Designing a minibinder for a Salinibacter ruber antitoxin

The target is the antitoxin component (TIGR02293 family) of a toxin-antitoxin system from Salinibacter ruber.

Target sequence: MSQNVMAVPTQRSTETISLPSYLPASEEPATETVEAIREGLPAEVLGWLKERLGLTAEELAGVIHISRRTMSRRKKEGRLKPDESERAVRLIRLYRRAAEVLGGPEEATGWLREKNFALGGETPLQFADTEPGARRVERLLGQIEHGIPT

Starting binder sequence: SLSREEMRQLLAAYEAGDKEGIKEIFFRSAGSRQEQEAAHFHFTVFLVHARRLREEAAGEDNLSEEEILDRLQRLFQ

In silico complex, binder last:
Amino acid sequence: MSQNVMAVPTQRSTETISLPSYLPASEEPATETVEAIREGLPAEVLGWLKERLGLTAEELAGVIHISRRTMSRRKKEGRLKPDESERAVRLIRLYRRAAEVLGGPEEATGWLREKNFALGGETPLQFADTEPGARRVERLLGQIEHGIPT
Amino acid sequence: SLSREEMRQLLAAYEAGDKEGIKEIFFRSAGSRQEQEAAHFHFTVFLVHARRLREEAAGEDNLSEEEILDRLQRLFQ
Repeated sequence: MSQNVMAVPTQRSTETISLPSYLPASEEPATETVEAIREGLPAEVLGWLKERLGLTAEELAGVIHISRRTMSRRKKEGRLKPDESERAVRLIRLYRRAAEVLGGPEEATGWLREKNFALGGETPLQFADTEPGARRVERLLGQIEHGIPT
Repeated sequence: SLSREEMRQLLAAYEAGDKEGIKEIFFRSAGSRQEQEAAHFHFTVFLVHARRLREEAAGEDNLSEEEILDRLQRLFQ
């Protein structure tokens, strides 16, 4: 067998992204997601996002609108504030959706970080720092998924 | 829009793992920057759907090459 598990080139090996246990796995937010946001996500989600998306601390700070100094404070406190948590969940939702549409985590991170003419030359990641921008990125992923809409 | 022969070339390149050949076909007529960005979008759409259709053809449905070409061509009409 010339193919190996790490390459898995012959099949769609990962249908879902591995998420931290404290995050909902569902695409549709449940009551638990709303409550988790209101309570504040564990600050560990910041490290998870940096690792998964290949972000510097400055890039993550820009997308979720939190200064680097505040990020350090949240790590010591152990939890994000509700608004910070909502922006983190939004970024996770986009990452999950991109991986679903594009065929995996690596494809998602590549696409999210690449400049895109449909987004005025910004990357999808940069565009996702606001709710309207995030919705536009989701719409673009839908256009890709269904082809060019008629 | 892509001809049937161009789509057949794209599918053959995909099966051969020739990603650069696929890219060249989408970009060959893209002169302006705007056309190059549109070509990139269409290239992305092709890769996603070729992968999905190949997975479907490997399953219980056993899609023929002509059915795959039909579905891909409808995507770009």

All structures and outcomes here are computed predictions that no measurement has verified.

Problem 1. The first design has serine in place of the starting binder's Val45, which rests against the target's Ile144 from helix 3. Is the predicted effect on affinity positive, negative, or null?

Solution. Negative, so the starting binder remains the current lead. Ser45 hydrogen-bonds to the Ile144 backbone, and the binder shifts, bringing its Val48 against target Val101. The bond may not repay the cost of burying a hydroxyl beside a hydrophobic residue.

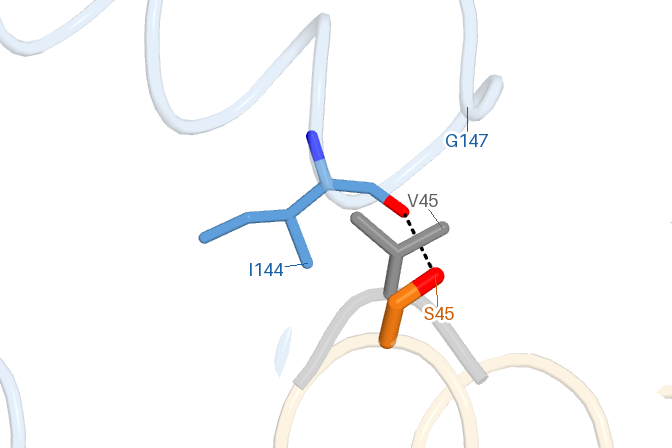
Serine (orange) in place of Val45 (gray), with target Ile144 and Gly147 (blue). Only one of the repeated predictions is pictured each time, with dashes for its possible hydrogen bonds; some don't hold up in repeat predictions, and the text doesn't count them.

Problem 2. On binder helix 3, Arg51 grazes target Gly103 and Glu107, while Glu55 forms a salt bridge with target Arg12. Are methionine in place of Arg51 and tryptophan in place of Glu55 a help, a hindrance, or neither for predicted binding?

Solution. A hindrance. In a shifted pose, Met51 meets target Leu102 and Gly103, and Trp55 lies against Gln11 and Arg12. The lost salt bridge may outweigh this packing, though either replacement could be responsible.

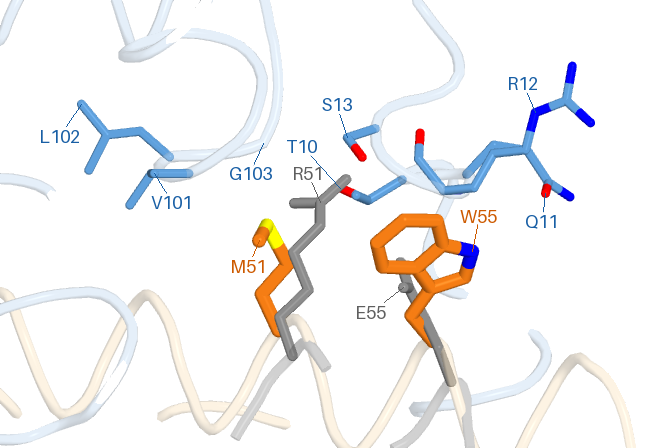
Methionine in place of Arg51 and tryptophan in place of Glu55, with target Gln11, Arg12, Leu102 and Gly103.

Problem 3. Binder Arg52, on helix 3, lies against target Glu145 in a salt bridge. Is binding expected to improve with lysine in its place?

Solution. No, it stays about the same, and arginine is kept. Lys52 hardly reaches Glu145, which suggests that a flexible positive side chain nearby serves even without a close salt bridge.

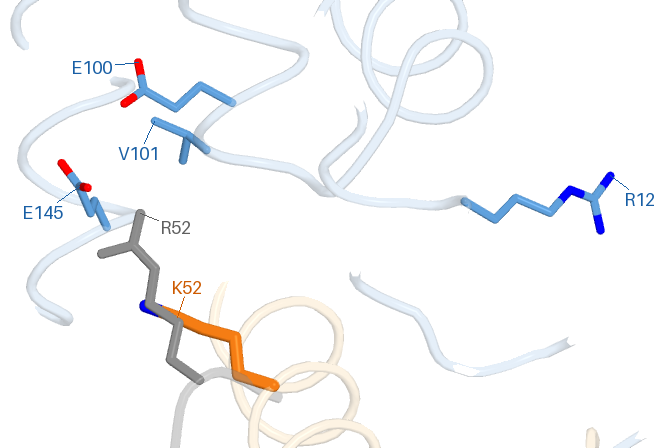
Lysine in place of Arg52, with target Arg12, Glu100, Val101 and Glu145.

Problem 4. This design has alanine in place of both Glu37 and Val45, helix 3 residues that touch target Phe117 and Ile144 respectively. Is the modelled effect on affinity positive, negative, or null?

Solution. Positive, and both alanines enter the current lead. The binder resettles with Ala37 against target Phe117 and Ala118, its Gln36 against Phe117, and Ala45 just brushing Ile144. Small nonpolar side chains may let the helix sit more comfortably, but this design cannot divide the credit.

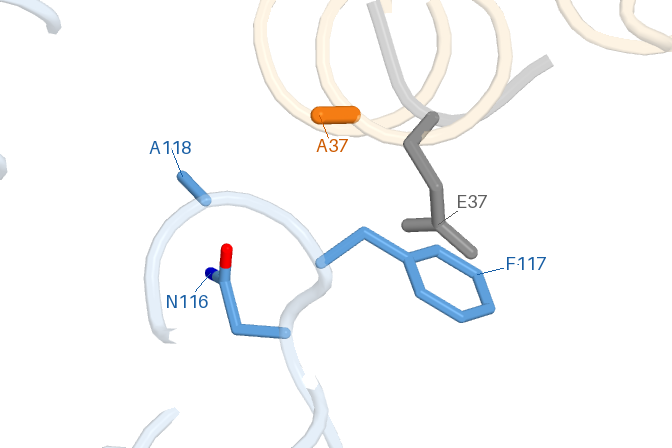
Alanine in place of Glu37, with target Asn116, Phe117 and Ala118.

Problem 5. In the current lead, His40 on helix 3 hydrogen-bonds to target Asn116. What is your verdict on glutamine in its place: a help, a hindrance, or neither for predicted binding?

Solution. A large help, and this design becomes the current lead. The pose adjusts, and Gln40 hydrogen-bonds to the backbone of target Lys115 and Phe117 while nestling against Asn116 and Phe117. Its flexible amide probably suits the backbone groups available in this loop.

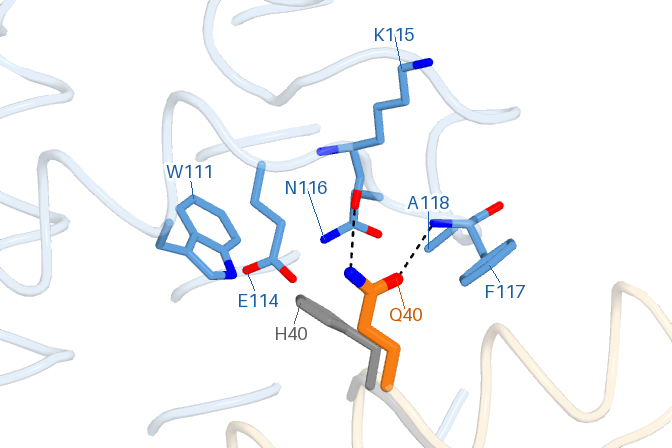
Glutamine in place of His40, with target Lys115, Asn116 and Phe117.

Problem 6. Binder Arg8 on helix 1 has no lasting target contact, while Thr44 on helix 3 touches target Ile144. Is predicted binding better with glutamate in place of Arg8 and aspartate in place of Thr44?

Solution. No, about the same, and neither is kept. Glu8 finds no partner. Asp44 still touches Ile144 and hydrogen-bonds to target Trp111 and Asn116. As the binder moves, its Phe27 meets target Phe117 and its Phe76 meets Ile148, but its Ala37 leaves Phe117 and its Gln40 loses the Lys115 bond. Gains and losses seem to cancel.

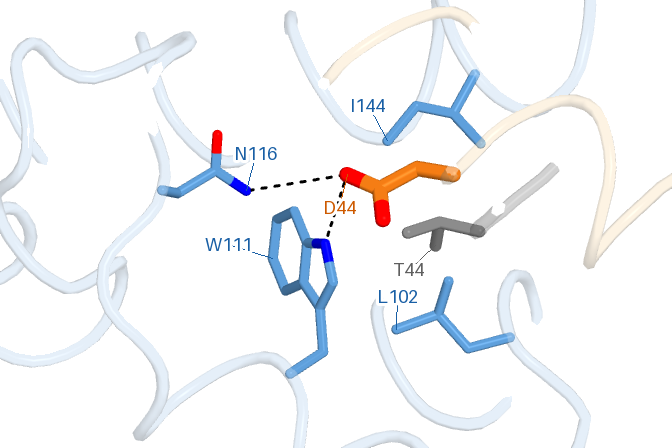
Aspartate in place of Thr44, with target Trp111, Asn116 and Ile144.

Problem 7. On binder helix 3, Ala37 touches target Phe117, and Phe41 sits among target Leu140, Gln143, Ile144, Ile148 and Pro149. With phenylalanine in place of Ala37 and tryptophan in place of Phe41, is the computed effect on affinity positive, negative, or null?

Solution. Strongly negative. Phe37 contacts target Phe117 and Ala118, Trp41 loses Ile148, and binder Gln40 no longer rests against Phe117. Either larger side chain may crowd a close fit.

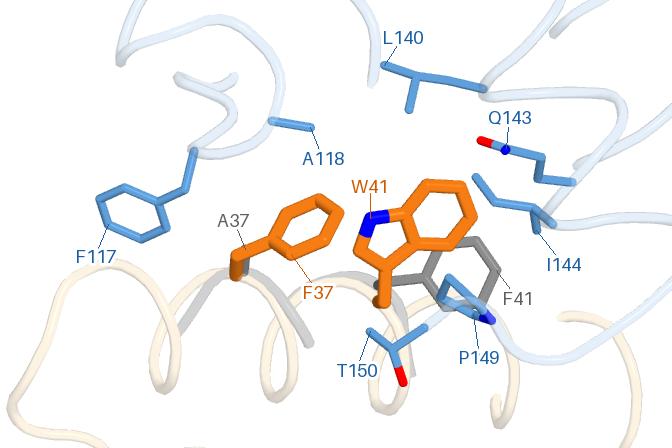
Tryptophan in place of Phe41 and phenylalanine in place of Ala37, with target Phe117, Leu140, Ile144 and Pro149.

Problem 8. Binder Arg33 on helix 3 skims target Phe117, Gly120 and Gly121, while Gln40 bonds to that loop's backbone. Are leucine in place of Arg33 and asparagine in place of Gln40 expected to help binding, hinder it, or neither?

Solution. They hinder it greatly. In an altered pose, Leu33 leans on target Phe117, but Asn40 only grazes Asn116. One carbon shorter than glutamine, asparagine probably cannot reach the backbone, although the leucine may also contribute.

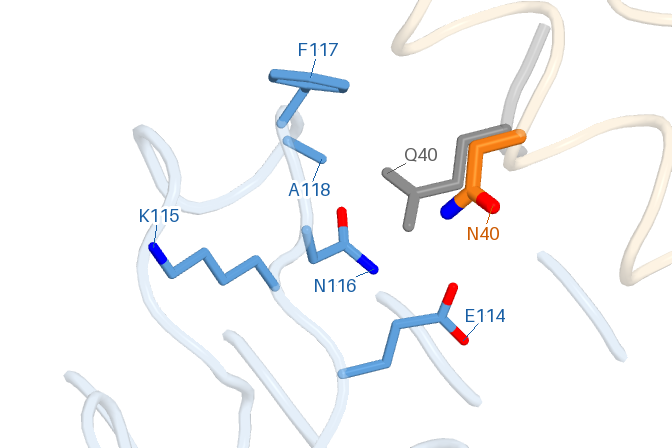
Asparagine in place of Gln40, with target Lys115, Asn116 and Phe117.

Problem 9. Asp61, in a binder loop, makes no consistent target contact. Does modelled binding improve with glutamate in its place?

Solution. No, it is about the same, and the current lead stands. Glu61 keeps the charge and likewise has no stable partner, so the target probably sees little difference.

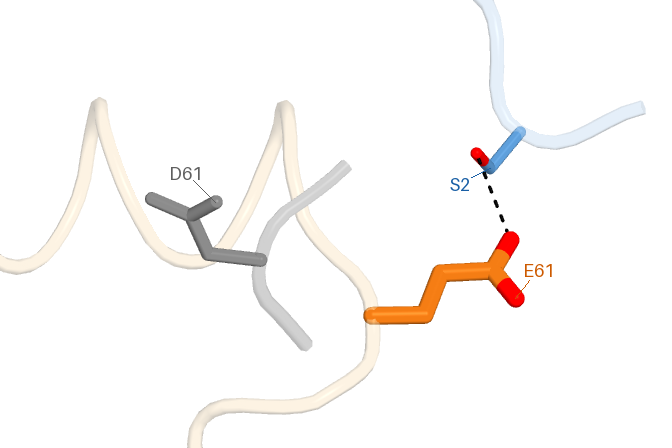
Glutamate in place of Asp61, with target Ser2 and the old binder laid onto the new pose.

Problem 10. This design has phenylalanine in place of Arg52, the binder's salt-bridge partner for target Glu145. Is the predicted effect on affinity positive, negative, or null?

Solution. Strongly negative. The binder shifts, and Phe52 contacts target Arg12 instead. Since lysine is tolerated without the bridge, the likely trouble is exchanging a flexible positive side chain for a rigid, neutral ring.

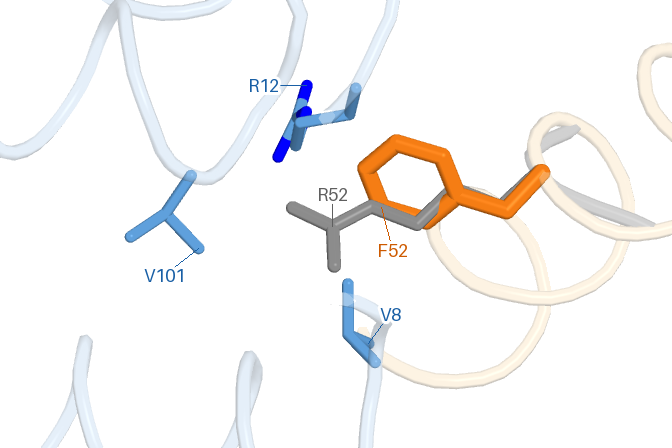
Phenylalanine in place of Arg52, with target Val8, Arg12 and Val101 and the old binder laid onto the new pose.

Problem 11. Binder Ala37 touches target Phe117, and Gln40 bonds to the backbone of target Lys115 and Phe117. What is your verdict on glutamate in place of Ala37 with histidine in place of Gln40: a predicted help to binding, a hindrance, or neither?

Solution. A large hindrance. The pose changes, bringing binder Phe76 onto target Ile148. Glu37 keeps the Phe117 contact, but His40 merely brushes target Glu114, Lys115 and Asn116. Losing glutamine's backbone bonds is the likeliest cause.

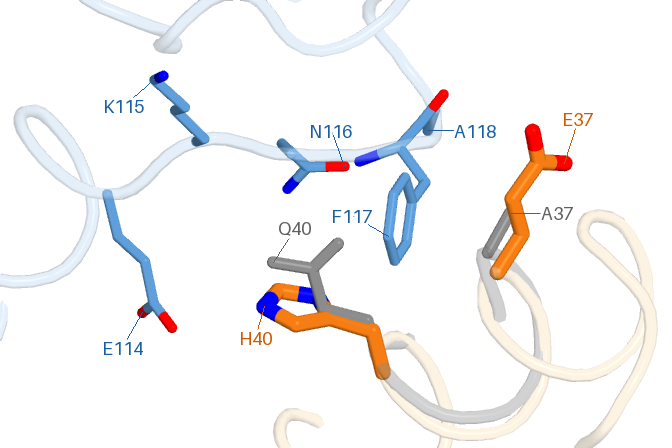
Histidine in place of Gln40 and glutamate in place of Ala37, with target Glu114 through Ala118.

Problem 12. Binder Arg33 only skims the target's Phe117 loop, to which Gln40 hydrogen-bonds. Is computed binding better with glutamine in place of Arg33 and isoleucine in place of Gln40?

Solution. No, far worse. The binder moves, with Gln33 scarcely touching target Phe117 and Ile40 lying against Asn116 and Phe117. Isoleucine's side chain cannot hydrogen-bond, so packing alone appears insufficient, though the replacement at 33 may share the blame.

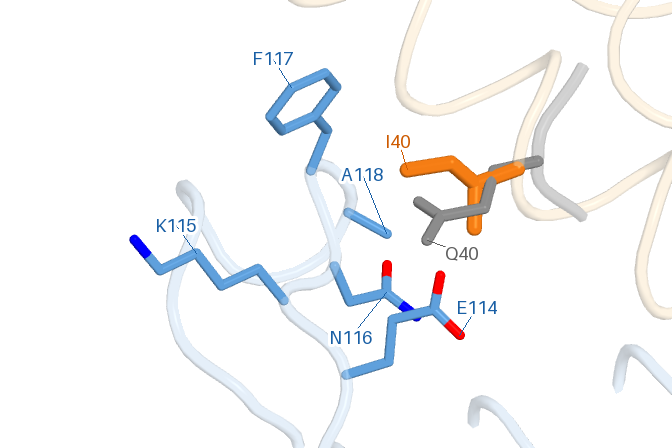
Isoleucine in place of Gln40, with target Lys115, Asn116 and Phe117.

Problem 13. This design has only aspartate in place of binder Thr44, which touches target Ile144. Is the expected effect on affinity positive, negative, or null?

Solution. Essentially null, so threonine stays. Asp44 again keeps Ile144 and bonds to target Trp111 and Asn116. The shift brings binder Phe27 onto target Phe117 but costs Ala37 its Phe117 contact and Gln40 its Lys115 bond. New hydrogen bonds apparently gain little when they displace existing interactions.

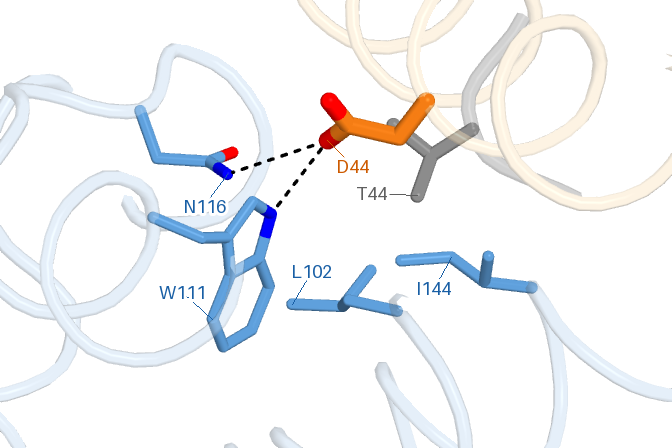
Aspartate in place of Thr44, with target Leu102, Trp111, Asn116 and Ile144.

Problem 14. Binder Ala37 rests on target Phe117, and Arg52 pairs with target Glu145. Are methionine in place of Ala37 and tyrosine in place of Arg52 a help, a hindrance, or neither for modelled binding?

Solution. A large hindrance. In a shifted pose, Met37 touches target Phe117 and Ala118, Tyr52 leaves Glu145 for Ala7, Val8 and Pro9, and binder Lys23 gains a salt bridge with target Glu114. The earlier phenylalanine result points to the ring at 52, without clearing the methionine.

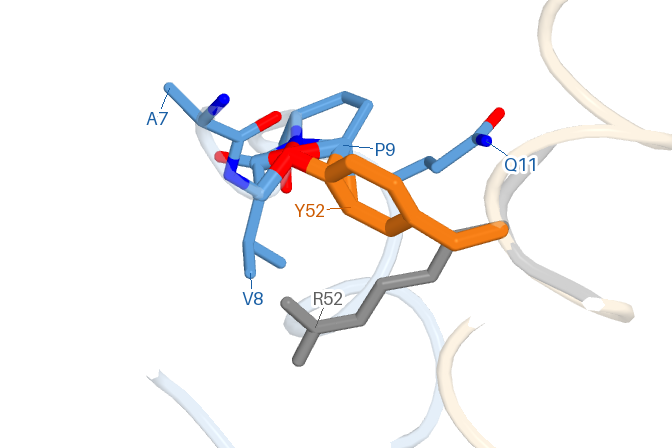
Tyrosine in place of Arg52, with target Ala7, Val8 and Pro9 and the old binder laid onto the new pose.

Problem 15. Glu6, on binder helix 1, has no regular contact with the target. Is binding predicted to improve with aspartate in its place?

Solution. No, it is about the same, and glutamate stays. Asp6 also lacks a lasting contact, which probably explains why shortening the side chain matters so little.

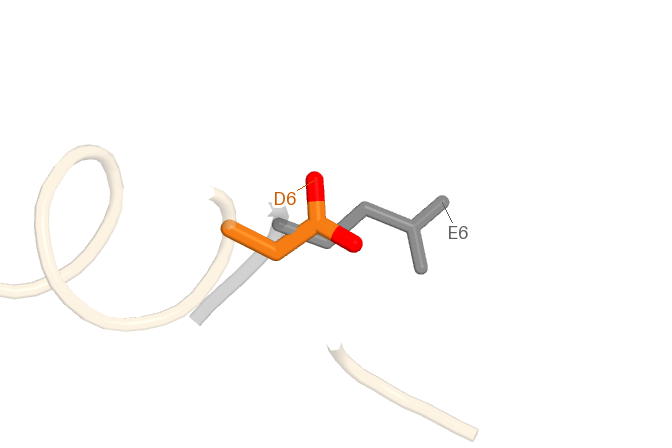
Aspartate in place of Glu6, with no target residue near enough to draw.

Problem 16. Lys23, on binder helix 2, just reaches target Glu114. With arginine in its place, is the computed effect on affinity positive, negative, or null?

Solution. Essentially null, and lysine stays. Arg23 does form a salt bridge with Glu114, but competition from water may leave such a peripheral pair worth little.

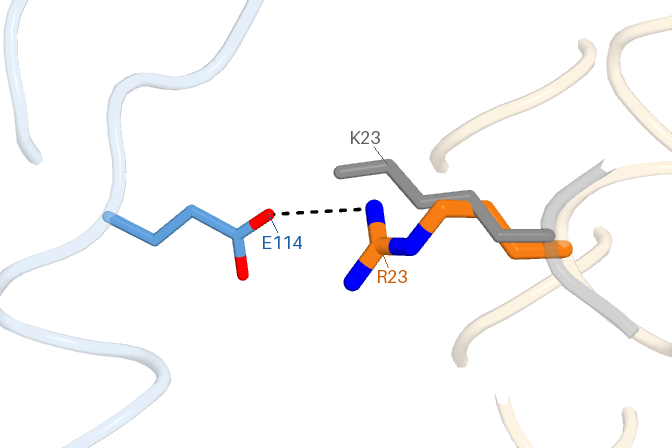
Arginine in place of Lys23, with target Glu114.

Problem 17. Binder Ala37 contacts target Phe117. Is glutamate in its place, on its own, a help, a hindrance, or neither for predicted binding?

Solution. Neither, really, and alanine stays. The pose shifts, with Glu37 against target Phe117 and Ala118. This tolerance suggests that histidine drives the loss in design 11, and that Ala45 may drive the gain in design 4, although that replacement is never tested alone.

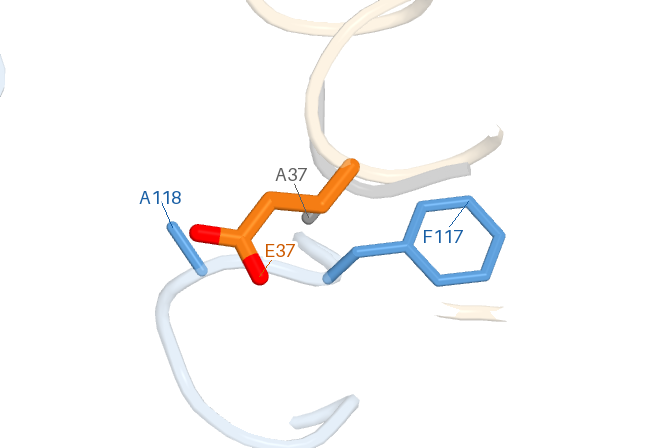
Glutamate in place of Ala37, with target Phe117 and Ala118.

The best overall is design 5, with alanine in place of Glu37, glutamine in place of His40 and alanine in place of Val45. It is predicted to bind far better than the starting binder, and its interface is modelled with confidence.

Final binder sequence: SLSREEMRQLLAAYEAGDKEGIKEIFFRSAGSRQEQAAAQFHFTAFLVHARRLREEAAGEDNLSEEEILDRLQRLFQ

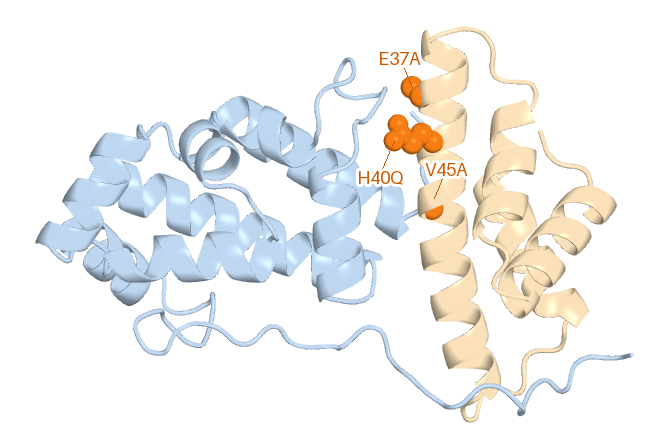
The final complex, with the target pale blue, the binder pale orange and the side chains that differ from the start as orange spheres.

The predictions favor a binder whose helix 3 carries the interface. The clearest preference is glutamine at 40, whose amide reaches the backbone of target Lys115 and Phe117. Binder Phe41, Thr44 and Val48 cover the hydrophobic patch around target Ile144, with aspartate tolerated at 44. Small, nonpolar alanine appears to suit 45, and either alanine or glutamate serves at 37. Position 52 favors a flexible positive side chain, arginine or lysine, near target Glu145. Other modelled contacts, never tested singly, join binder Gln36 to target Phe117, His42 to Pro149, His49 to the Ile144 and Glu145 backbone, Arg51 to Gly103, and Glu55 to Gln11 through Ser13.

The predictions disfavor histidine at binder position 40, serine at 45 and phenylalanine at 52. Paired replacements also caution against asparagine or isoleucine at 40, tyrosine at 52, added bulk at 37 and 41 together, and hydrophobic residues at both 51 and 55. Conservative replacements at the edge of the interface or away from it offer no predicted gain.